Engineer: Which surface of the target, a universal stress protein, does this minibinder cover?

Analyst: An exposed strand edge near the C-terminus and the helix face beside it. Each structure and outcome we discuss is a model's prediction, with no experiment behind it.

Engineer: The target sequence is MPTEHRRILVAIDGSHASDRALDEAIGLARLSHAELHIIHVLDDLSISMAFNPYAGYYTGELISQLRQDGAQLLARAAARASAAGAVVQTALYDDLGLPVRERILEIARSWPADLIVMGTHGRRGVDRALLGSCAEGVVRAASVPVLLVRAA

The starting binder is SDDGRDLAMYYKDALLVTLDAKGGQLTLWVPDPDGEHLQAMEFPDDASAEEILEEVREYLEEEGFEEEEIEEIMERFAEAVRILLAIFRRRRR

Structure prediction before any mutation:
Amino acid sequence: MPTEHRRILVAIDGSHASDRALDEAIGLARLSHAELHIIHVLDDLSISMAFNPYAGYYTGELISQLRQDGAQLLARAAARASAAGAVVQTALYDDLGLPVRERILEIARSWPADLIVMGTHGRRGVDRALLGSCAEGVVRAASVPVLLVRAA
Amino acid sequence: SDDGRDLAMYYKDALLVTLDAKGGQLTLWVPDPDGEHLQAMEFPDDASAEEILEEVREYLEEEGFEEEEIEEIMERFAEAVRILLAIFRRRRR
């Protein structure tokens, strides 16, 4: 019986949980000879917190920094995957107005993925809930299996 | 326990399989006939996917699930079990 996933989508945000999720996705991709698609989605809350009340809009410098940080995050993730022998591609998404969970679900459908891997919580995951709101939303709506990885 | 879940596999909003942080305990979360609860089925680290799936099927048959329900449940578990066993074996190394 085949246990292989051919197309694994992993969402990362620099949190410890997403770091561990990436490690698991890399291991699975090697075992199943799968393609690994590593994505980072800038969330609109981070962008909205950059709002400058004097200007009434986001500053270009802060948005550029968020994109640069995301690109560096993805570059490091790709390097880890490649060093481990995985076949990998990456993409950064900076659409305003879309929840992170919706972008993850859209990519899972359109690429397509046959497995989604992510952390249980993101960078702002300080609440006591079992799942962060993004993970919960993805689990609720995904049409493929979702592997959640805890930080600890 | 919830705070012991290192890895969790979900499908269509249902928790299927977890790996415990303490020792790589593989736990399958099988539906109860009343539909209100999940029952934990724990497996030793040397169980095969076939052994695990057969025990789940036997449990479902004993609990009186209809054959169509059993087939649907078994399809979900087969994929999740294979994935988590692959991870489980890698972690033991």

How do they fit together?

Analyst: The binder's first strand pairs with the target's edge, forming backbone hydrogen bonds to Val146, Leu148 and Arg150. Its second helix lies across the target's His5, Glu24 and Leu28. We compare each mutant with the parent, meaning the best design so far.

Engineer: What happens when the binder takes arginine 5 to glutamate, tyrosine 11 to serine and arginine 90 to lysine?

Analyst: Predicted binding is greatly reduced, and the model cannot place the mutant reliably. In the parent, loop residue Arg5 makes a backbone hydrogen bond to the target's Arg150, strand residue Tyr11 rests against Val144 and Pro145, and helix residue Arg90 forms a salt bridge with Glu24. Losing the tyrosine ring could be costly, but the swaps cannot be separated.

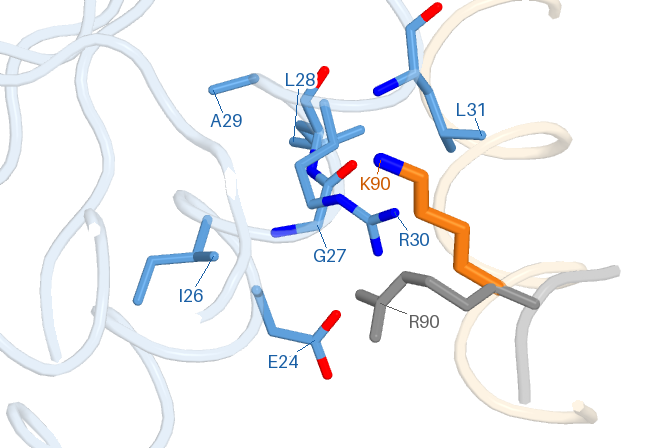
Arginine 90 to lysine, overlaid on the parent's pose near Glu24, Gly27 and Leu31, with the old side chain gray, the new one orange and target residues blue. The close-ups each come from a single predicted structure, whose polar contacts are dashed; a bond that most other predictions lack is treated as absent in the text.

Engineer: And isoleucine 87 to valine?

Analyst: That swap is predicted to weaken binding sharply. Ile87, on the second helix, presses against the target's Leu28, while the mutant has no dependable pose. Valine is one carbon shorter, so this hydrophobic contact may need the full reach of isoleucine.

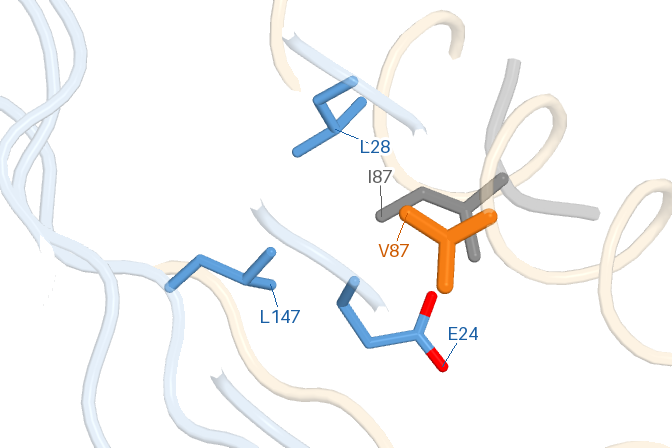
Isoleucine 87 to valine, with the target's Glu24, Leu28 and Leu147.

Engineer: What about glutamate 79 to threonine?

Analyst: Predicted binding is essentially unchanged. Glu79, on the same helix, lies against the target's His5 and hydrogen-bonds to it, whereas threonine makes no lasting contact. That interaction seems to add little, and the parent stays.

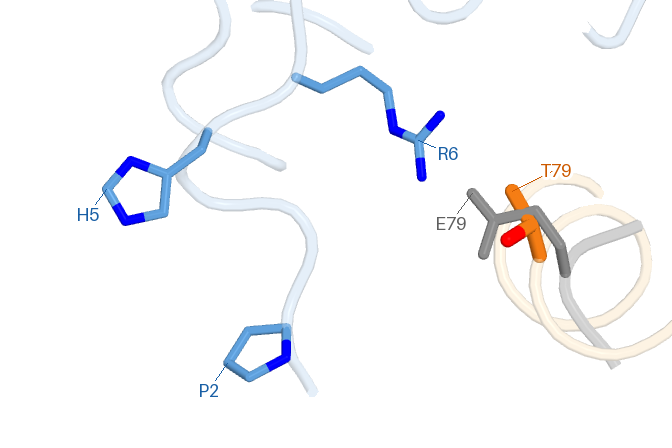
Glutamate 79 to threonine, near the target's Pro2, His5 and Arg6.

Engineer: Suppose we combine aspartate 13 to arginine, glutamate 79 to glutamine and arginine 91 to leucine.

Analyst: The mutant is far less likely to bind, by the model, and its position is uncertain. The parent's Asp13, in a loop, bonds backbone to backbone with the target's Val139 and touches Arg140, which might repel an arginine. Leucine cannot keep helix residue Arg91's salt bridge to Glu24. Either seems a likelier cause than disturbing the contact between Glu79 and His5.

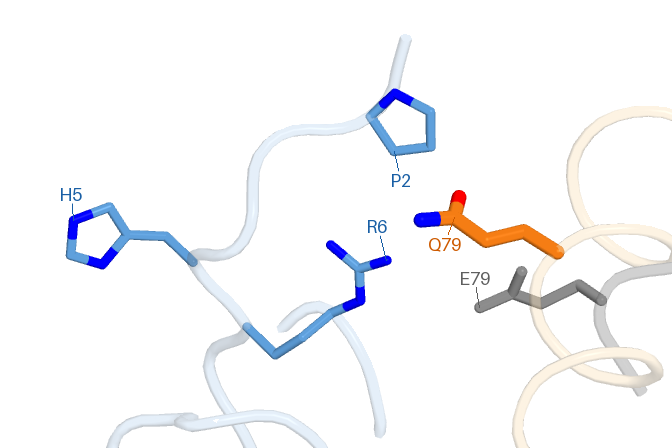
Glutamate 79 to glutamine, with the target's Pro2, His5 and Arg6.

Engineer: How does alanine 86 to leucine fare?

Analyst: Predicted affinity is higher, and this mutant becomes the parent. From the second helix, Ala86 only grazes the target's Leu31. Leucine reaches Leu28, Leu31 and Ser32, though lightly, and the binder's Arg90 now settles against Leu31 too. The larger side chain probably covers this partly hydrophobic patch better.

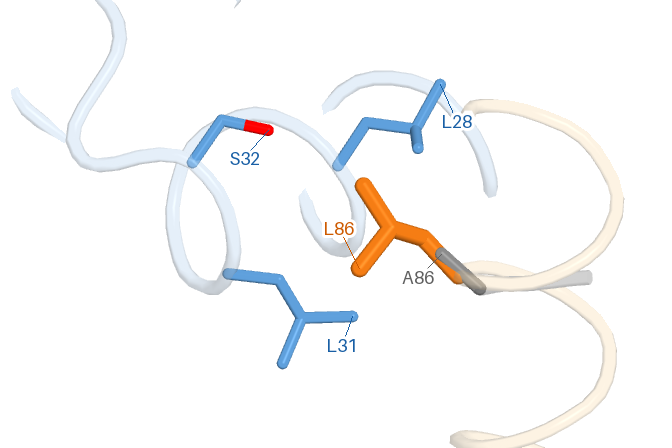
Alanine 86 to leucine, beside the target's Leu28, Leu31 and Ser32.

Engineer: What of aspartate 13 to leucine, isoleucine 83 to glutamate and isoleucine 87 to tryptophan?

Analyst: Together they are predicted to impair binding severely, leaving no trustworthy pose. The parent's Ile83 sits among the target's His5, Leu28 and Leu115, an awkward place to bury a charge. Tryptophan may crowd Leu28 where Ile87 fits, and the loop loses its acid beside Arg140. Any of these could contribute.

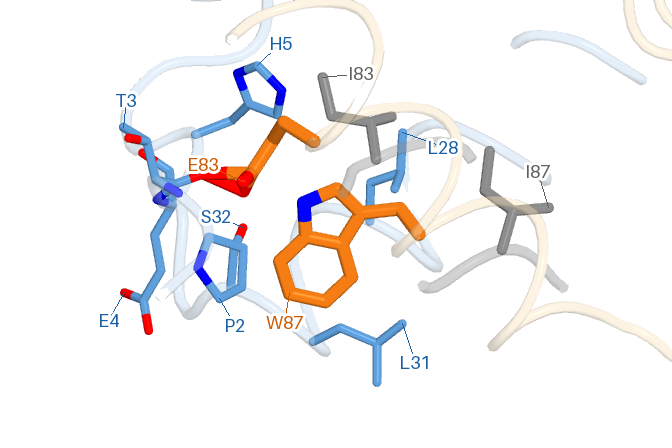
Isoleucine 83 to glutamate and isoleucine 87 to tryptophan, near the target's His5, Leu28, Leu31 and Ser32.

Engineer: And alanine 8 to valine?

Analyst: Predicted affinity is much lower. Ala8, in the first strand, pairs through its backbone with the target's Leu148, but the model finds no settled arrangement with valine. Valine usually suits strands and has the same backbone groups, so the contacts do not explain this; space may be tight.

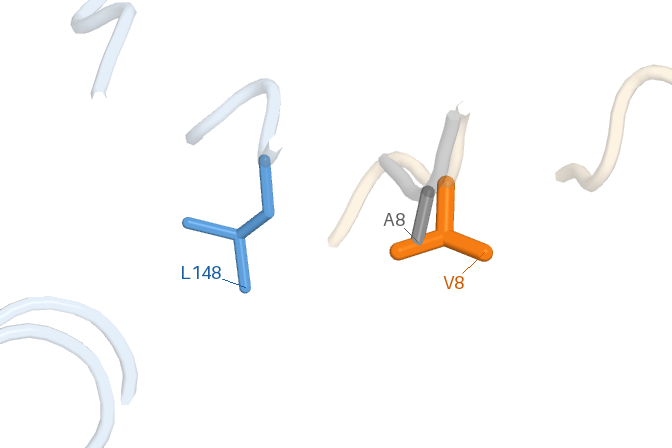
Alanine 8 to valine, opposite the target's Leu148.

Engineer: What does arginine 91 to glutamine do?

Analyst: It is predicted to weaken binding substantially. Glutamine still reaches the target's Glu24, but a neutral hydrogen bond replaces the salt bridge. That suggests the positive charge matters here.

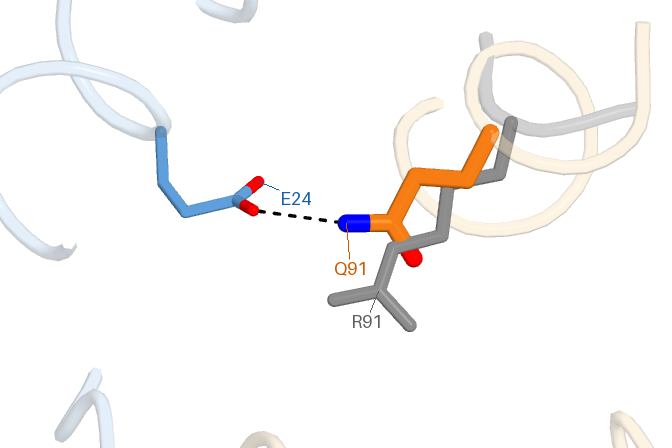
Arginine 91 to glutamine, facing the target's Glu24.

Engineer: Take leucine 7 to proline, arginine 76 to alanine and arginine 90 to histidine.

Analyst: Predicted binding is heavily reduced, with no reliable placement. The parent's Leu7 fits against the target's Glu24 and Val149, Arg90 contacts Glu24, Gly27 and Leu31, and helix residue Arg76 has no stable partner on the target. Proline tends to disrupt strands, making it a suspect, though this mutant does not isolate it.

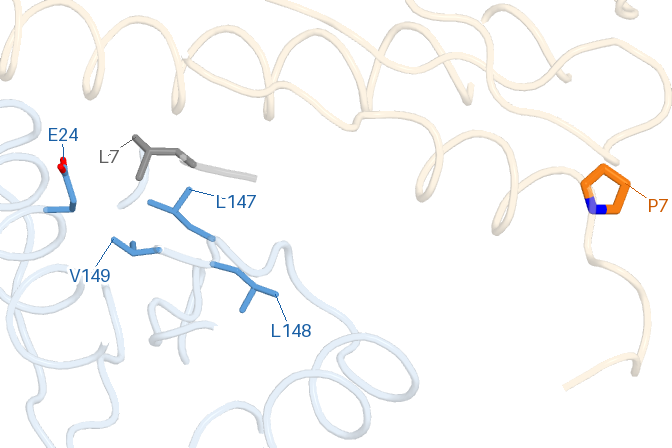
Leucine 7 to proline, overlaid on the parent's pose beside the target's Glu24, Leu147, Leu148 and Val149.

Engineer: How about aspartate 6 to isoleucine, glutamate 63 to glutamine and glutamate 79 to phenylalanine?

Analyst: By the model, this mutant is much less likely to bind, and its docking is unresolved. Strand residue Asp6 lies against the target's Arg150 and pairs with its backbone, so isoleucine removes an acid from a basic neighborhood. Glu79 also loses its hydrogen-bonding group for His5, while Glu63, on the first helix, has no regular target contact. The blame cannot be assigned.

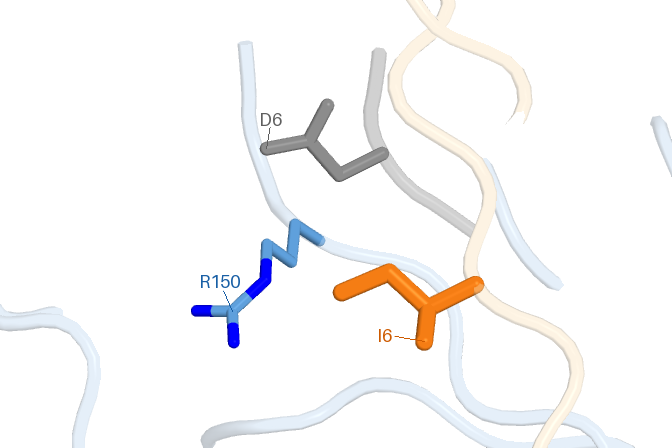
Aspartate 6 to isoleucine, overlaid on the parent's pose by the target's Arg150.

Engineer: And tyrosine 11 to arginine?

Analyst: Predicted affinity is far lower, and no convincing complex emerges. Tyr11 lays its ring against the target's Val144 and Pro145. A flexible, charged chain probably covers that nonpolar surface poorly, as might the small serine seen earlier.

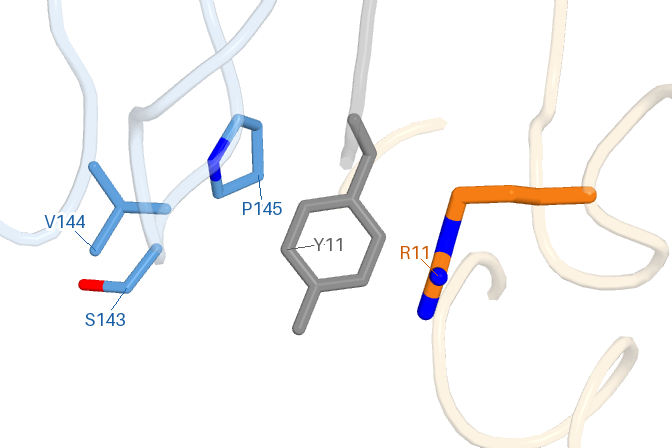
Tyrosine 11 to arginine, overlaid on the parent's pose near the target's Ser143, Val144 and Pro145.

Engineer: What about tyrosine 10 to phenylalanine?

Analyst: The swap is predicted to impair binding badly, and the pose becomes doubtful. Tyr10, in the first strand, nestles against the target's Val139 and Leu148 and shares backbone hydrogen bonding with Val146. Only the hydroxyl is removed, and the contacts do not reveal why it matters.

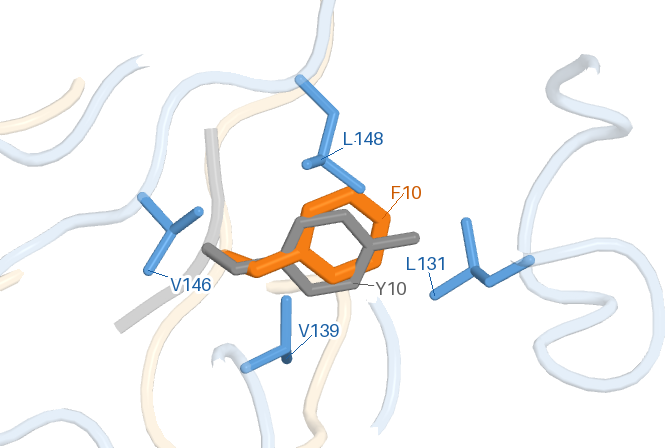
Tyrosine 10 to phenylalanine, among the target's Leu131, Val139, Val146 and Leu148.

Engineer: And isoleucine 83 to serine?

Analyst: Predicted binding is strongly reduced. Serine only brushes the target's His5 and Leu28 and misses Leu115. The binder's Met9 also loses Leu115, and its Arg90 loses Leu31. A new salt bridge from the binder's Asp3 to Arg150 does not compensate. Hydrophobic bulk at 83 seems to help seat both helix and strand.

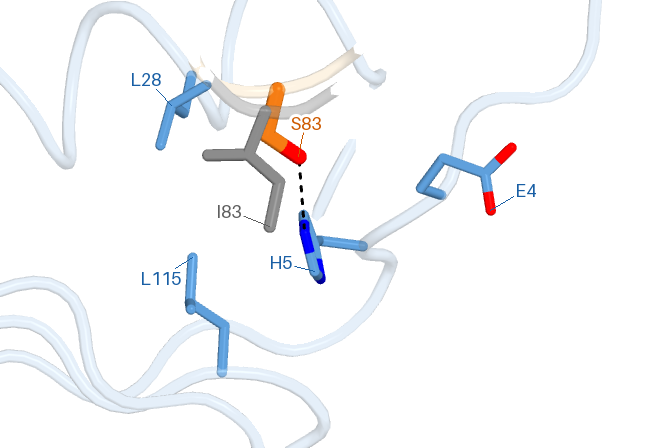
Isoleucine 83 to serine, with the target's His5, Leu28 and Leu115.

Engineer: What comes of aspartate 3 to glutamate, glutamate 79 to phenylalanine and arginine 90 to histidine?

Analyst: Predicted binding is improved, so this becomes the parent. Phe79 gives up the hydrogen bond to the target's His5 but spreads its ring over Glu4, His5 and Pro145. His90 keeps Leu31 while losing Gly27 and the Glu24 salt bridge, and the binder's Ile83 slips off Leu115. Loop position 3 has no persistent contact before or after.

The ring's wider coverage is a plausible cause, though no swap is isolated. Phe79 and His90 each appeared in an earlier mutant with much weaker predicted binding, which now points toward their companions.

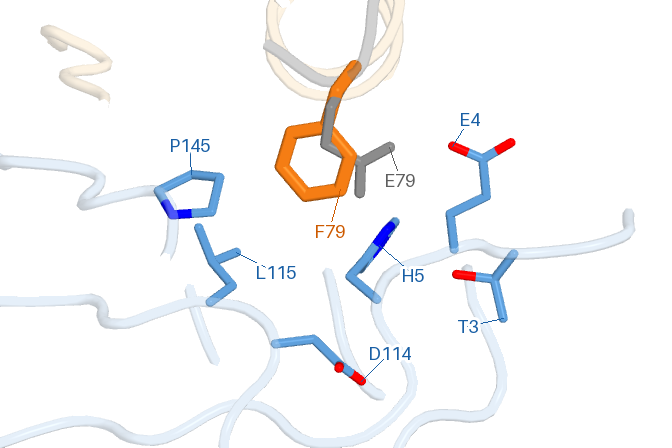
Glutamate 79 to phenylalanine, near the target's Glu4, His5, Leu115 and Pro145.

Engineer: What does leucine 7 to proline do alone?

Analyst: It is predicted to weaken binding drastically, with no clear binding mode. Leu7's side chain meets the target's Glu24 and Val149. Proline removes that reach and probably distorts the strand between the binder's Asp6 and Ala8, both paired with the target. It could account for the earlier proline mutant's result too.

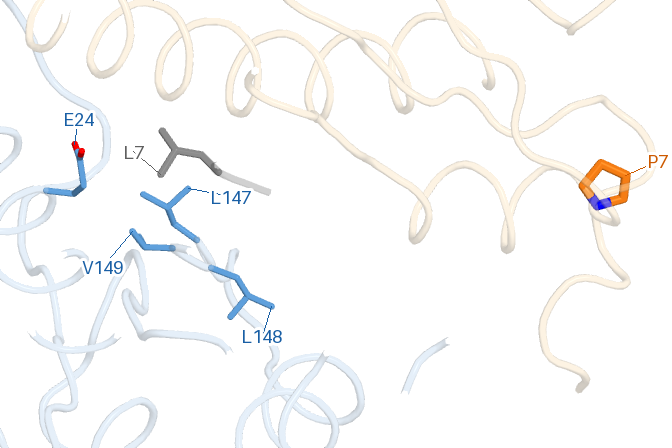
Leucine 7 to proline, laid over the parent's pose with the target's Glu24, Leu147, Leu148 and Val149.

Engineer: And aspartate 6 to isoleucine, glutamate 42 to tyrosine and arginine 76 to alanine?

Analyst: Predicted affinity is markedly lower, and the model cannot position the mutant with confidence. In this parent, Asp6 forms a salt bridge with the target's Arg20 alongside its backbone pairing with Arg150. Neither Glu42, on the fourth strand, nor Arg76 contacts the target consistently. Both Ile6 mutants fare poorly, implicating the lost aspartate, though the other swaps could affect the binder's fold.

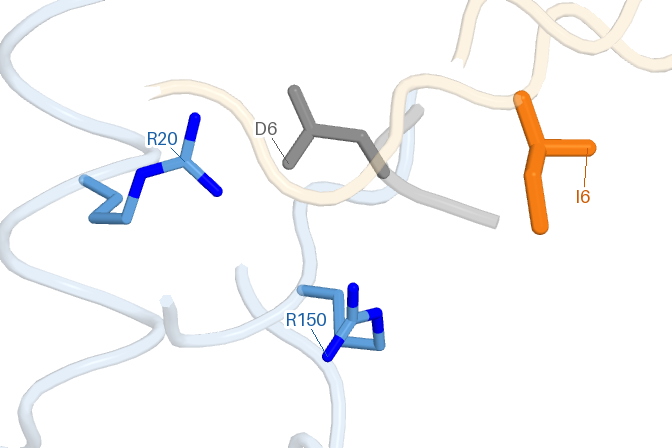
Aspartate 6 to isoleucine, overlaid on the parent's pose near the target's Arg20 and Arg150.

Engineer: Which design is best overall?

Analyst: The one carrying aspartate 3 to glutamate, glutamate 79 to phenylalanine, alanine 86 to leucine and arginine 90 to histidine. Its interface is modelled with confidence, and it is predicted to bind far better than the start.

Its sequence is SDEGRDLAMYYKDALLVTLDAKGGQLTLWVPDPDGEHLQAMEFPDDASAEEILEEVREYLEEEGFEEEEIEEIMERFAFAVRILLLIFRHRRR

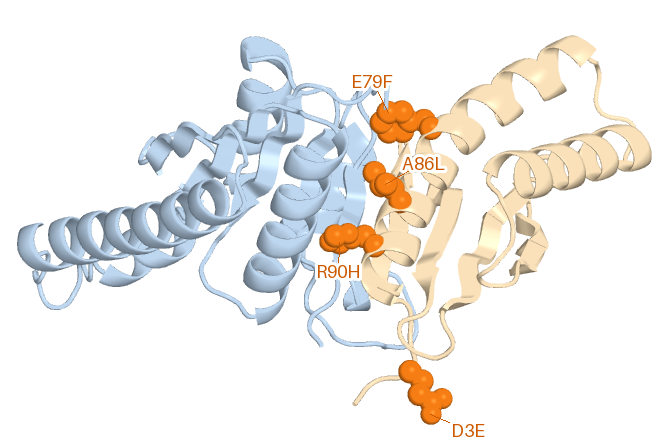
The final complex, with the target pale blue, the binder pale orange and side chains that differ from the start as orange spheres.

Engineer: So what does this target want from a binder?

Analyst: The predictions favor an intact strand paired with its edge. That means leucine at binder position 7, a small alanine at 8, and tyrosines at 10 and 11 against the target's Val139, Leu148, Val144 and Pro145. An acid at 6, near Arg20 and Arg150, looks useful, on less direct evidence.

On the helix, they favor isoleucines at 83 and 87 against the target's Leu28, leucine at 86 against Leu31, and a positive charge at 91 for Glu24. Phenylalanine at 79 and histidine at 90 are supported only as part of a combination.

They argue against proline in the strand, shrinking the helix's hydrophobic side chains and neutralizing Arg91. Even conservative swaps at 8, 10 and 87 carry a large predicted cost.